# Fitting a nanobody to a DUF2867 domain

A leucine one step from the target's C terminus offers a binder both a hydrophobic side chain to lean on and a backbone to hydrogen-bond with. The target is a DUF2867 domain-containing protein from an unclassified Dysgonomonas, and the binder is a 114-residue nanobody. All structures and binding outcomes here are computed, not measured.

Target sequence: MKVSRTSIVSDDLIFKYLPSSYKESFYCEVPHSDNLTADDLQVDFWTDLPKWIGLLFRLRNWLVKPFGLKHSESEVDVKAKLVECIRSGESFDMMSIPDKSEDETIFCLTDSHLTMYFSIRIIENEDNFSTIKYSTVVQFHNKLGFLYFYTILPFHYIIILYKIKRQMKKLF

Starting nanobody: QVQLVESGGGLVQAEGSLRLSCLVSGDVSLSGFAGWYRQAPGKQREFVARINGNDVTEYADSVRGRFTISKDNSKKTLYLQMGSLQPEDTAVYYCRLVYRGTYWGQGTQVTVSS

Co-folded model of the target and the binder:
Amino acid sequence: MKVSRTSIVSDDLIFKYLPSSYKESFYCEVPHSDNLTADDLQVDFWTDLPKWIGLLFRLRNWLVKPFGLKHSESEVDVKAKLVECIRSGESFDMMSIPDKSEDETIFCLTDSHLTMYFSIRIIENEDNFSTIKYSTVVQFHNKLGFLYFYTILPFHYIIILYKIKRQMKKLF
Amino acid sequence: QVQLVESGGGLVQAEGSLRLSCLVSGDVSLSGFAGWYRQAPGKQREFVARINGNDVTEYADSVRGRFTISKDNSKKTLYLQMGSLQPEDTAVYYCRLVYRGTYWGQGTQVTVSS
Repeated sequence: MKVSRTSIVSDDLIFKYLPSSYKESFYCEVPHSDNLTADDLQVDFWTDLPKWIGLLFRLRNWLVKPFGLKHSESEVDVKAKLVECIRSGESFDMMSIPDKSEDETIFCLTDSHLTMYFSIRIIENEDNFSTIKYSTVVQFHNKLGFLYFYTILPFHYIIILYKIKRQMKKLF
Repeated sequence: QVQLVESGGGLVQAEGSLRLSCLVSGDVSLSGFAGWYRQAPGKQREFVARINGNDVTEYADSVRGRFTISKDNSKKTLYLQMGSLQPEDTAVYYCRLVYRGTYWGQGTQVTVSS
């Protein structure tokens, strides 16, 4: 499967968070899958964390001194709260679901430095194919947020493309 | 060839229990979404429970607390433990797997008598 770049357009629910300092969008063509929703893709995306991504987070924390990382419940409890956040819209820690439509779910992470919106949209095409569109919008709240994000940007690209390809290979 | 075969259905009295099994065969795994759906006569198919490859479980409100979904990856088998069964749970129960596509079983009948 091929992941390609695209633009956030006015039909996308995430469009309402533009203009922003950082935006990106990717898409992939997949076979149509009945009863697979944008919420399902968000749940899969955020609950499937390969070990090497965890190592990158630990390395980052070592390099930048962790501040305010919340000691959380067991891994199972955190995943259950993530699912409740995504399915019902209840906020959990820095996470929320600010908006949904029939084909798009917007996941939000916010702290004092930046707010990141991440959408997954399922666009049904003719001939039994769908386009899955992954969009990111970042709004910076201060100069440290800007510096932080552009420092980790190469890692962001590695992670996002890996997780998109992993999700596509697993579900489609 | 991917096949999902449900078993364990039958007739049971109200407040009884049943355990459904779904044996998955073919070149697939239980790393995506695996779940149970049901369809009562004259009604649309409805979600019952699902589990993903990271053991995250979800339940419909109507069965939460009474049903438990689980899986055995080595046996490629999905289970649904159904307790405190009521006549309203009478339906054909279908196994569903999402892994490189969506697959459905043929269904197994569960009938709960009053």

Numbering runs sequentially along each chain, without an antibody scheme. Target residues are always marked as such, and all others belong to the nanobody. Each design is made from the running best, initially the starting nanobody, and compared with it.

## CDR2 and the target's helices

Design 1. The N54G variant and the running best are predicted to bind about equally: true or false?

Result: False; the variant is predicted to bind better. In CDR2, N54 hydrogen-bonds to the backbone of target T47, whereas G54 uses its own backbone to bond to target K79. Y99 in CDR3 also comes to rest against target K170. Glycine's flexibility may let the loop settle more comfortably. N54G is carried forward.

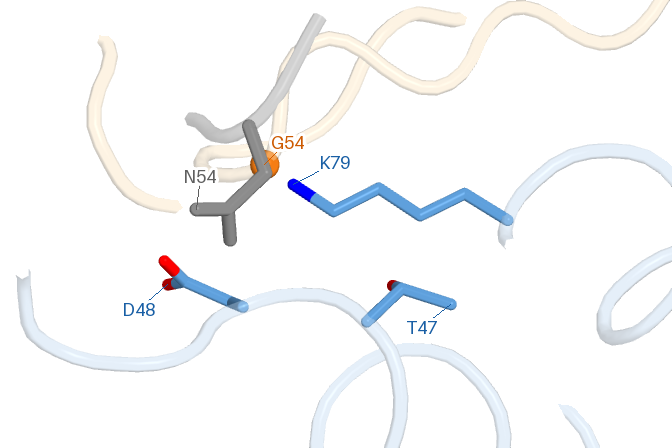
N54G near target T47, D48 and K79, with the old side chain in gray, the new residue in orange and target residues in blue. Here and below, any dashes link polar atoms that lie close in one sampled model; the text follows the consensus of the predictions, so the two can differ.

Design 2. Do V56A and T102G together damage predicted binding?

Result: They don't; predicted binding is about level, and the running best stays. V56 lies against target T47, K79 and V83, while the shorter alanine reaches only the threonine. In CDR3, glycine gives up T102's hydrogen bond to target S33. R96 loses its bond to the backbone of target N35 and V98 leaves target L171, but S31 gains contact with target K170. The contacts do not explain why these losses cost so little.

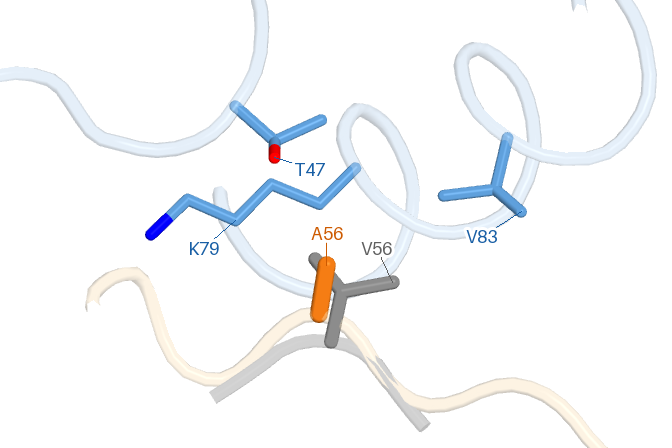
V56A beside target T47, K79 and V83.

Design 3. Does V56I improve the nanobody's predicted affinity?

Result: No, predicted affinity drops. Isoleucine touches target T47, K79 and V83 just as valine does, but the bond from the G54 backbone to target K79 disappears. The extra carbon may nudge the loop out of position.

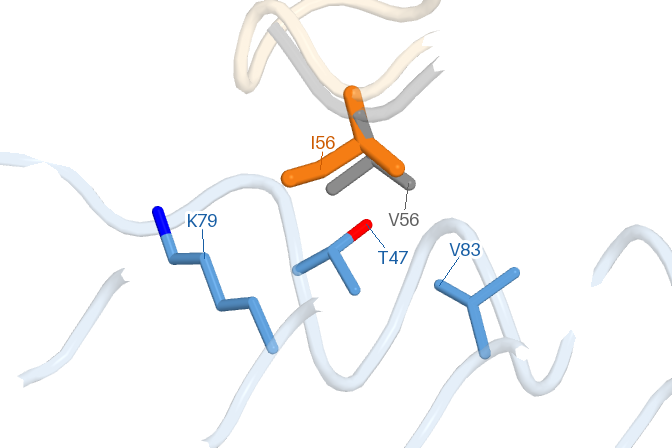
V56I beside target T47, K79 and V83.

## CDR2 and CDR3 across the site

Design 4. How is modelled binding affected by G53L with G101D?

Result: Negatively, and by a wide margin. In the running best, G53 in CDR2 grazes target D48, and G101 in CDR3 bonds backbone to backbone with target L171. The variant cannot be placed reliably, so its contacts are unknown. Either glycine may occupy a spot with little room for a side chain.

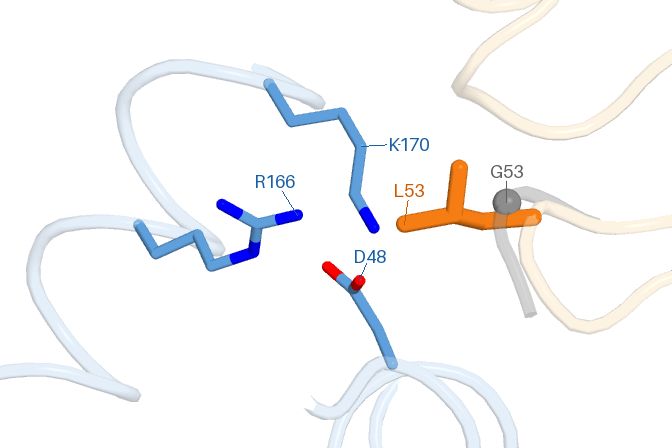
G53L near target D48, R166 and K170.

Design 5. Is the variant with R50V and R96F predicted to bind better than, worse than or the same as the running best?

Result: Far worse, by prediction. R50 in CDR2 sits near the like charge of target R87, and R96 in CDR3 hydrogen-bonds to the backbone of target D34 and N35. Neither replacement keeps a stable contact. T102 gains a bond to target N35, but F33 parts from target V43 and V98 from target L171. Losing the arginine's bonds may outweigh any relief from repulsion, though neither substitution is tested alone.

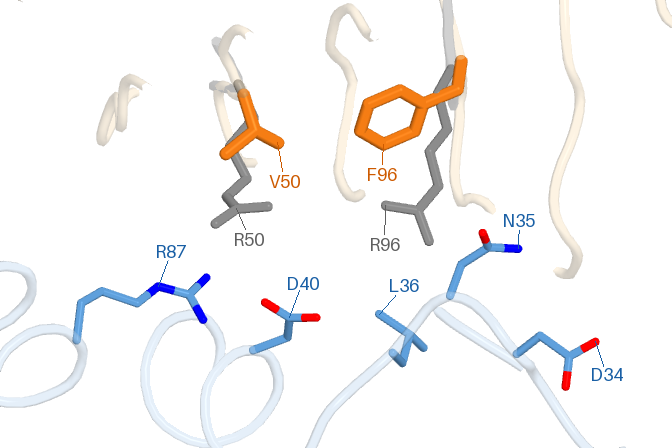
R96F and R50V with target D34, N35, L36, D40 and R87.

Design 6. G53H with E58Q leaves predicted binding about the same: true or false?

Result: False; predicted binding is far worse. E58 in CDR2 rests on target V83 and forms a salt bridge with target R87, which neutral glutamine cannot do. Histidine adds a ring where G53 only brushes target D48. Either could be responsible, and the variant has no trustworthy arrangement to inspect.

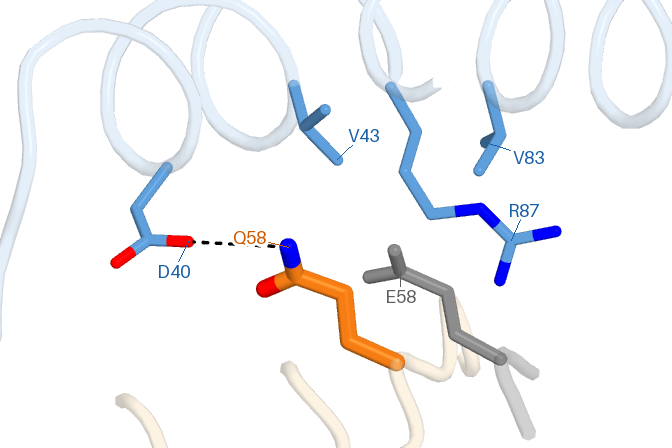
E58Q with target D40, V43, V83 and R87.

Design 7. Do G53Y and T102S harm computed binding?

Result: They do; computed binding suffers badly, and no dependable complex emerges. Serine retains a hydroxyl like the one T102 offers target S33, so the large tyrosine near target D48 is the likelier cause, although this pair cannot prove it.

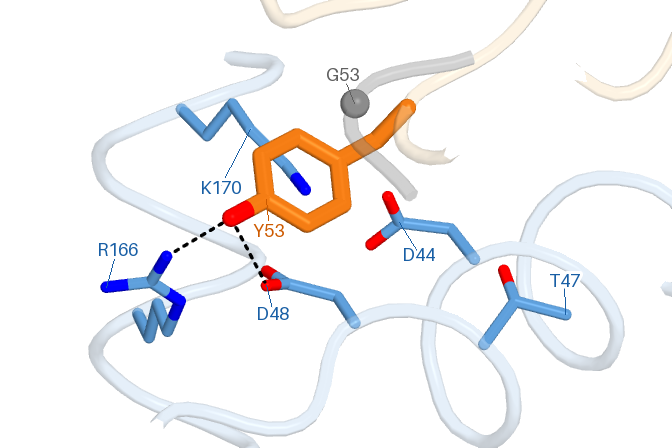
G53Y among target D44, T47, D48, R166 and K170.

## CDR3, CDR1 and the target's loops

Design 8. Does T102G on its own improve predicted affinity?

Result: No, predicted affinity falls. The hydrogen bond to target S33 goes, and glycine makes no lasting contact in its place. Design 2 includes this substitution yet holds level, which suggests that V56A compensates there.

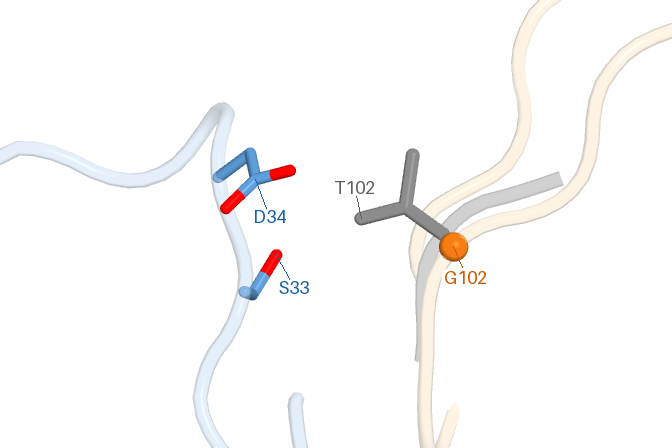
T102G beside target S33 and D34.

Design 9. How do S31D and V98I affect modelled binding?

Result: Positively. In CDR1, S31 only skims target D48 and K170, while D31 makes a backbone hydrogen bond to that lysine, whose positive charge may also suit aspartate. In CDR3, V98 touches target L36 and L171, whereas I98 lies against target N35 and L36. T102 now rests on and bonds to target N35, although R96 loses its bond to that residue's backbone and F33 leaves target V43. The credit cannot be divided, and both substitutions join N54G in the running best.

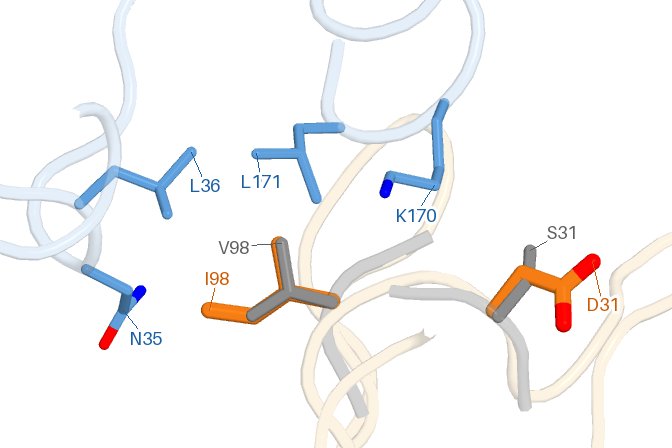
V98I and S31D with target N35, L36, K170 and L171.

Design 10. With G53S and R96K, is predicted binding better, worse or the same?

Result: Worse. Where G53 grazes target D48, serine hydrogen-bonds to target D44 and K170. K96 bonds to and leans on target N35, which R96 now scarcely reaches. However, D31 loses its bond to target K170, perhaps because serine competes for the lysine. New hydrogen bonds need not be a net gain, since polar groups give up water to form them.

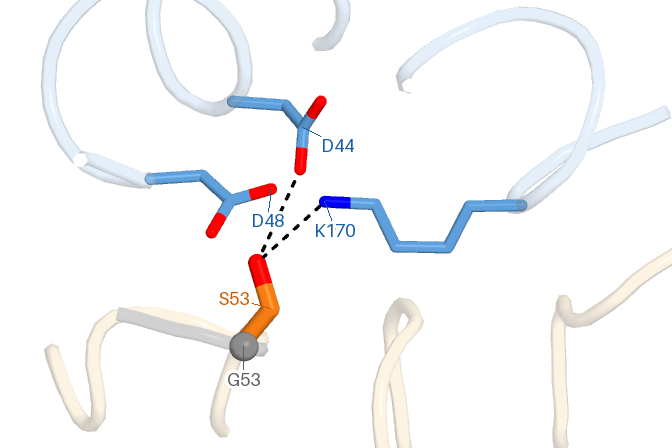
G53S near target D44, D48 and K170.

Design 11. The variant with G54R and T102Q is expected to bind about as well as the running best: true or false?

Result: False; it is expected to bind far worse. G54 supplies the backbone bond to target K79, and T102 fits against target N35. Both replacements are longer, and arginine brings positive charge toward a lysine. Crowding or repulsion is plausible, but the variant's placement is too uncertain to tell.

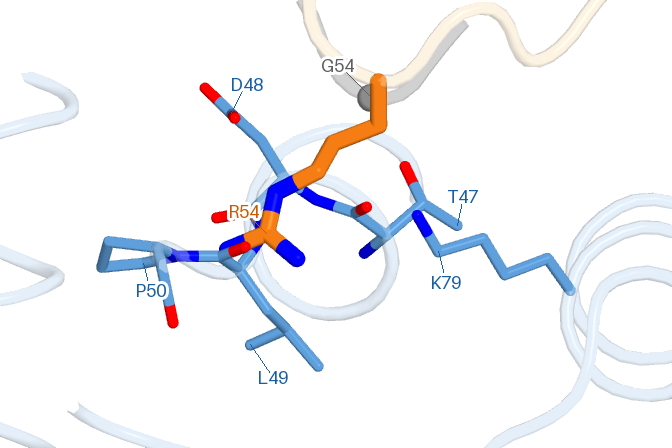
G54R, with the variant laid onto the earlier design's pose, near target T47, D48, L49, P50 and K79.

## Around the target's C terminus

Design 12. Does R100S damage predicted binding?

Result: It does; predicted binding suffers greatly. R100 in CDR3 hydrogen-bonds to the backbone of target K169, pairs backbones with target K170 and lies against target F172. The serine variant finds no convincing position on the target. Serine could in principle keep the backbone pairing, so arginine's reach and charge probably matter at this helix end, where carbonyls lack helical partners.

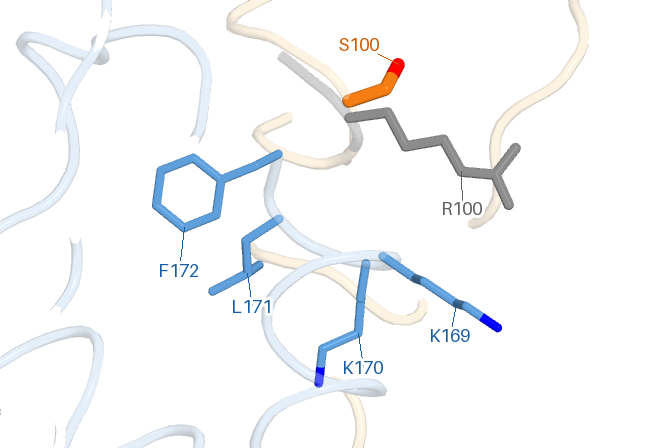
R100S, with the variant laid onto the earlier design's pose, beside target K169, K170, L171 and F172.

Design 13. Does G32H raise computed affinity?

Result: No, computed affinity drops sharply. G32 in CDR1 makes only glancing contact with target K170 and L171, and the histidine variant yields no reliable complex. A ring may not fit here, or the loop may need backbone angles that glycine adopts most easily.

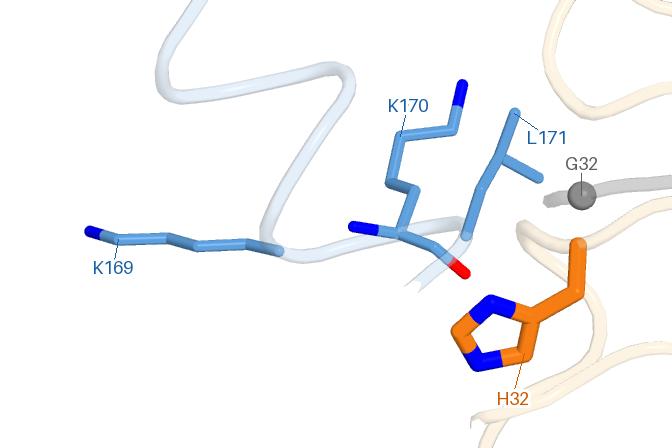
G32H near target K169, K170 and L171.

Design 14. How is predicted binding affected by G53F?

Result: Very negatively. Phenylalanine presses on target D48, which glycine hardly touches, and D31's bond to target K170 is lost. An aromatic ring is a poor partner for a carboxylate and may displace neighbouring contacts. This lone substitution supports the inference that bulk at position 53 also hurts designs 4, 6 and 7.

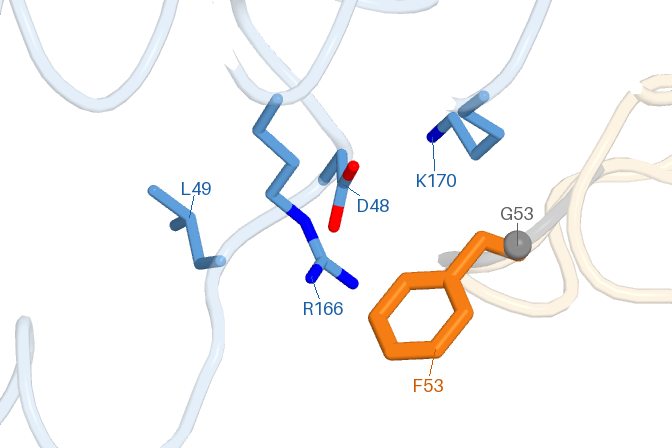
G53F among target D48, L49, R166 and K170.

## The helical face beneath CDR1 and CDR2

Design 15. Is modelled binding better, worse or the same with F33M and R50E?

Result: Worse. F33 in CDR1 spans target L36, D40, D44 and L171, while methionine keeps only target D40 and L171. E50 removes the like charge near target R87 but hardly reaches it, forming no salt bridge. D31's bond to target K170 also goes. Reduced packing may explain the decline, though the two effects are not separated.

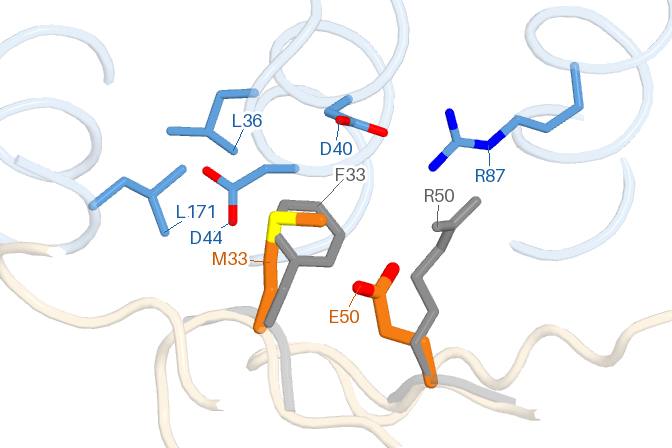
F33M and R50E with target L36, D40, D44, R87 and L171.

Design 16. The V56P variant and the running best have about equal predicted binding: true or false?

Result: False; the variant is predicted to bind worse. Proline keeps valine's contacts with target T47 and V83 but loses the one with target K79. Its ring also constrains the backbone, which may suit this stretch of CDR2 poorly.

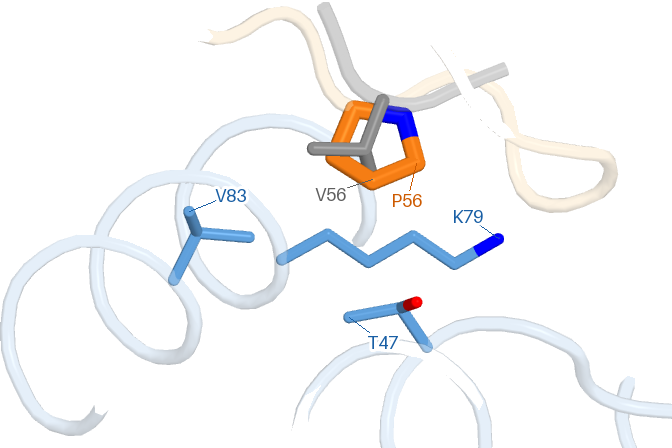
V56P beside target T47, K79 and V83.

Design 17. Does F33E weaken computed binding?

Result: It does; computed binding suffers. The ring's packing against target L36, D40, D44 and L171 gives way to a negative charge near target D40. D31's bond to target K170, I98's contact with target N35 and G101's backbone pairing with target L171 all disappear. Repulsion and lost hydrophobic contact probably unsettle both CDR1 and CDR3.

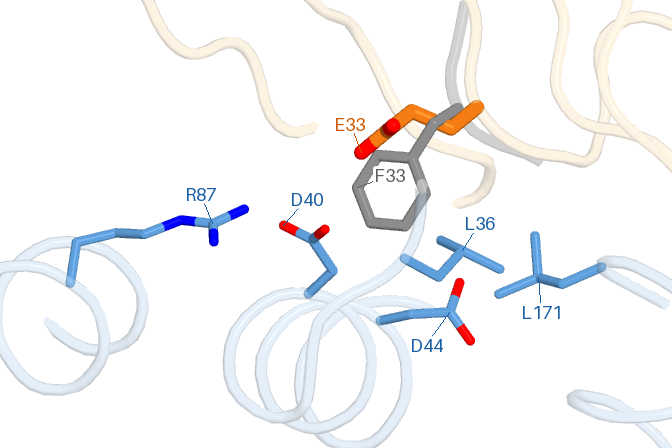
F33E with target L36, D40, D44, R87 and L171.

Design 18. Do F33H and E58W improve predicted affinity?

Result: No, predicted affinity falls steeply. Histidine keeps phenylalanine's contact with target L36 and L171 and hydrogen-bonds to target D44. Tryptophan forfeits E58's salt bridge with target R87, instead bonding to target D40 and touching target V43.

CDR2 changes partners: R50 leaves target R87 for a salt bridge with target D40, V56 trades target K79 for target V43, and the T57 backbone bonds to target R87. G101 loses its pairing with target L171. This suggests a shifted, less favorable fit that cannot be assigned to either substitution alone.

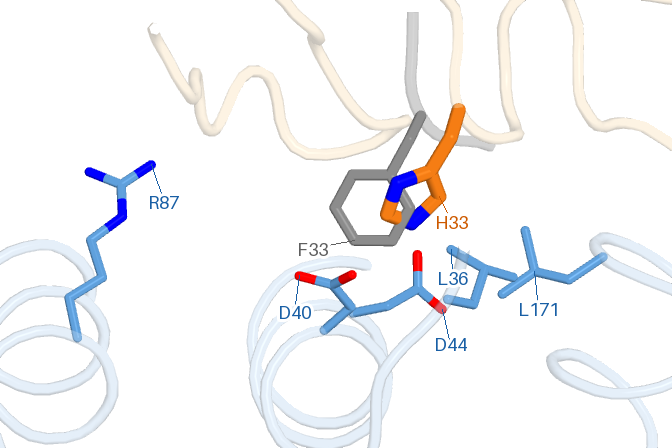
F33H with target L36, D40, D44, R87 and L171.

## The whole interface

The overall best is design 9, carrying S31D, N54G and V98I. It is predicted to bind far better than the starting nanobody, and its interface is modelled with confidence.

Final sequence: QVQLVESGGGLVQAEGSLRLSCLVSGDVSLDGFAGWYRQAPGKQREFVARINGGDVTEYADSVRGRFTISKDNSKKTLYLQMGSLQPEDTAVYYCRLIYRGTYWGQGTQVTVSS

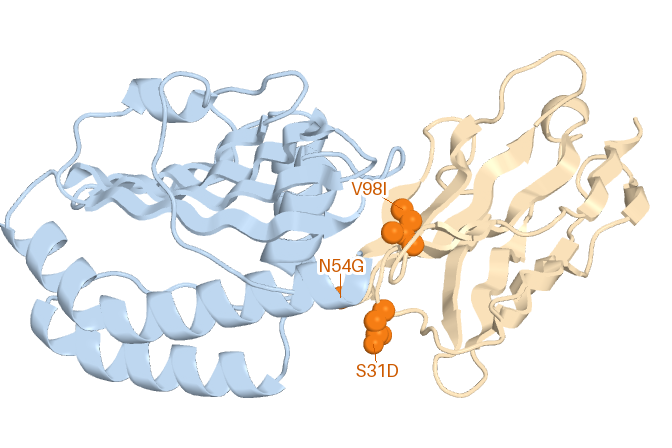
The whole final complex, with the target in pale blue, the nanobody in pale orange and side chains that differ from the start as orange spheres.

The predictions favor a CDR3 that follows the target's C terminus. Y99 rests on target K170, arginine at 100 engages target K169 and F172, and the R100 and G101 backbones pair with target K170 and L171. Threonine at 102 provides a compact hydrogen-bonding partner for target N35. Hydrophobic I98, against target N35 and L36, and acidic D31, beside target K170, are favored as a pair.

On the helical face, the predictions favor phenylalanine at 33, reaching target L36 and L171, and a small nonpolar side chain at 56, either valine or possibly alanine. The best design also keeps N52's bond to target T47 and E58's salt bridge with target R87, though neither is tested in isolation.

Glycine is favored at 32, 53 and 54. The changes to avoid are bulk at 32 or 53, negative charge at 33, isoleucine or proline at 56, and cutting back R100 or, on its own, T102.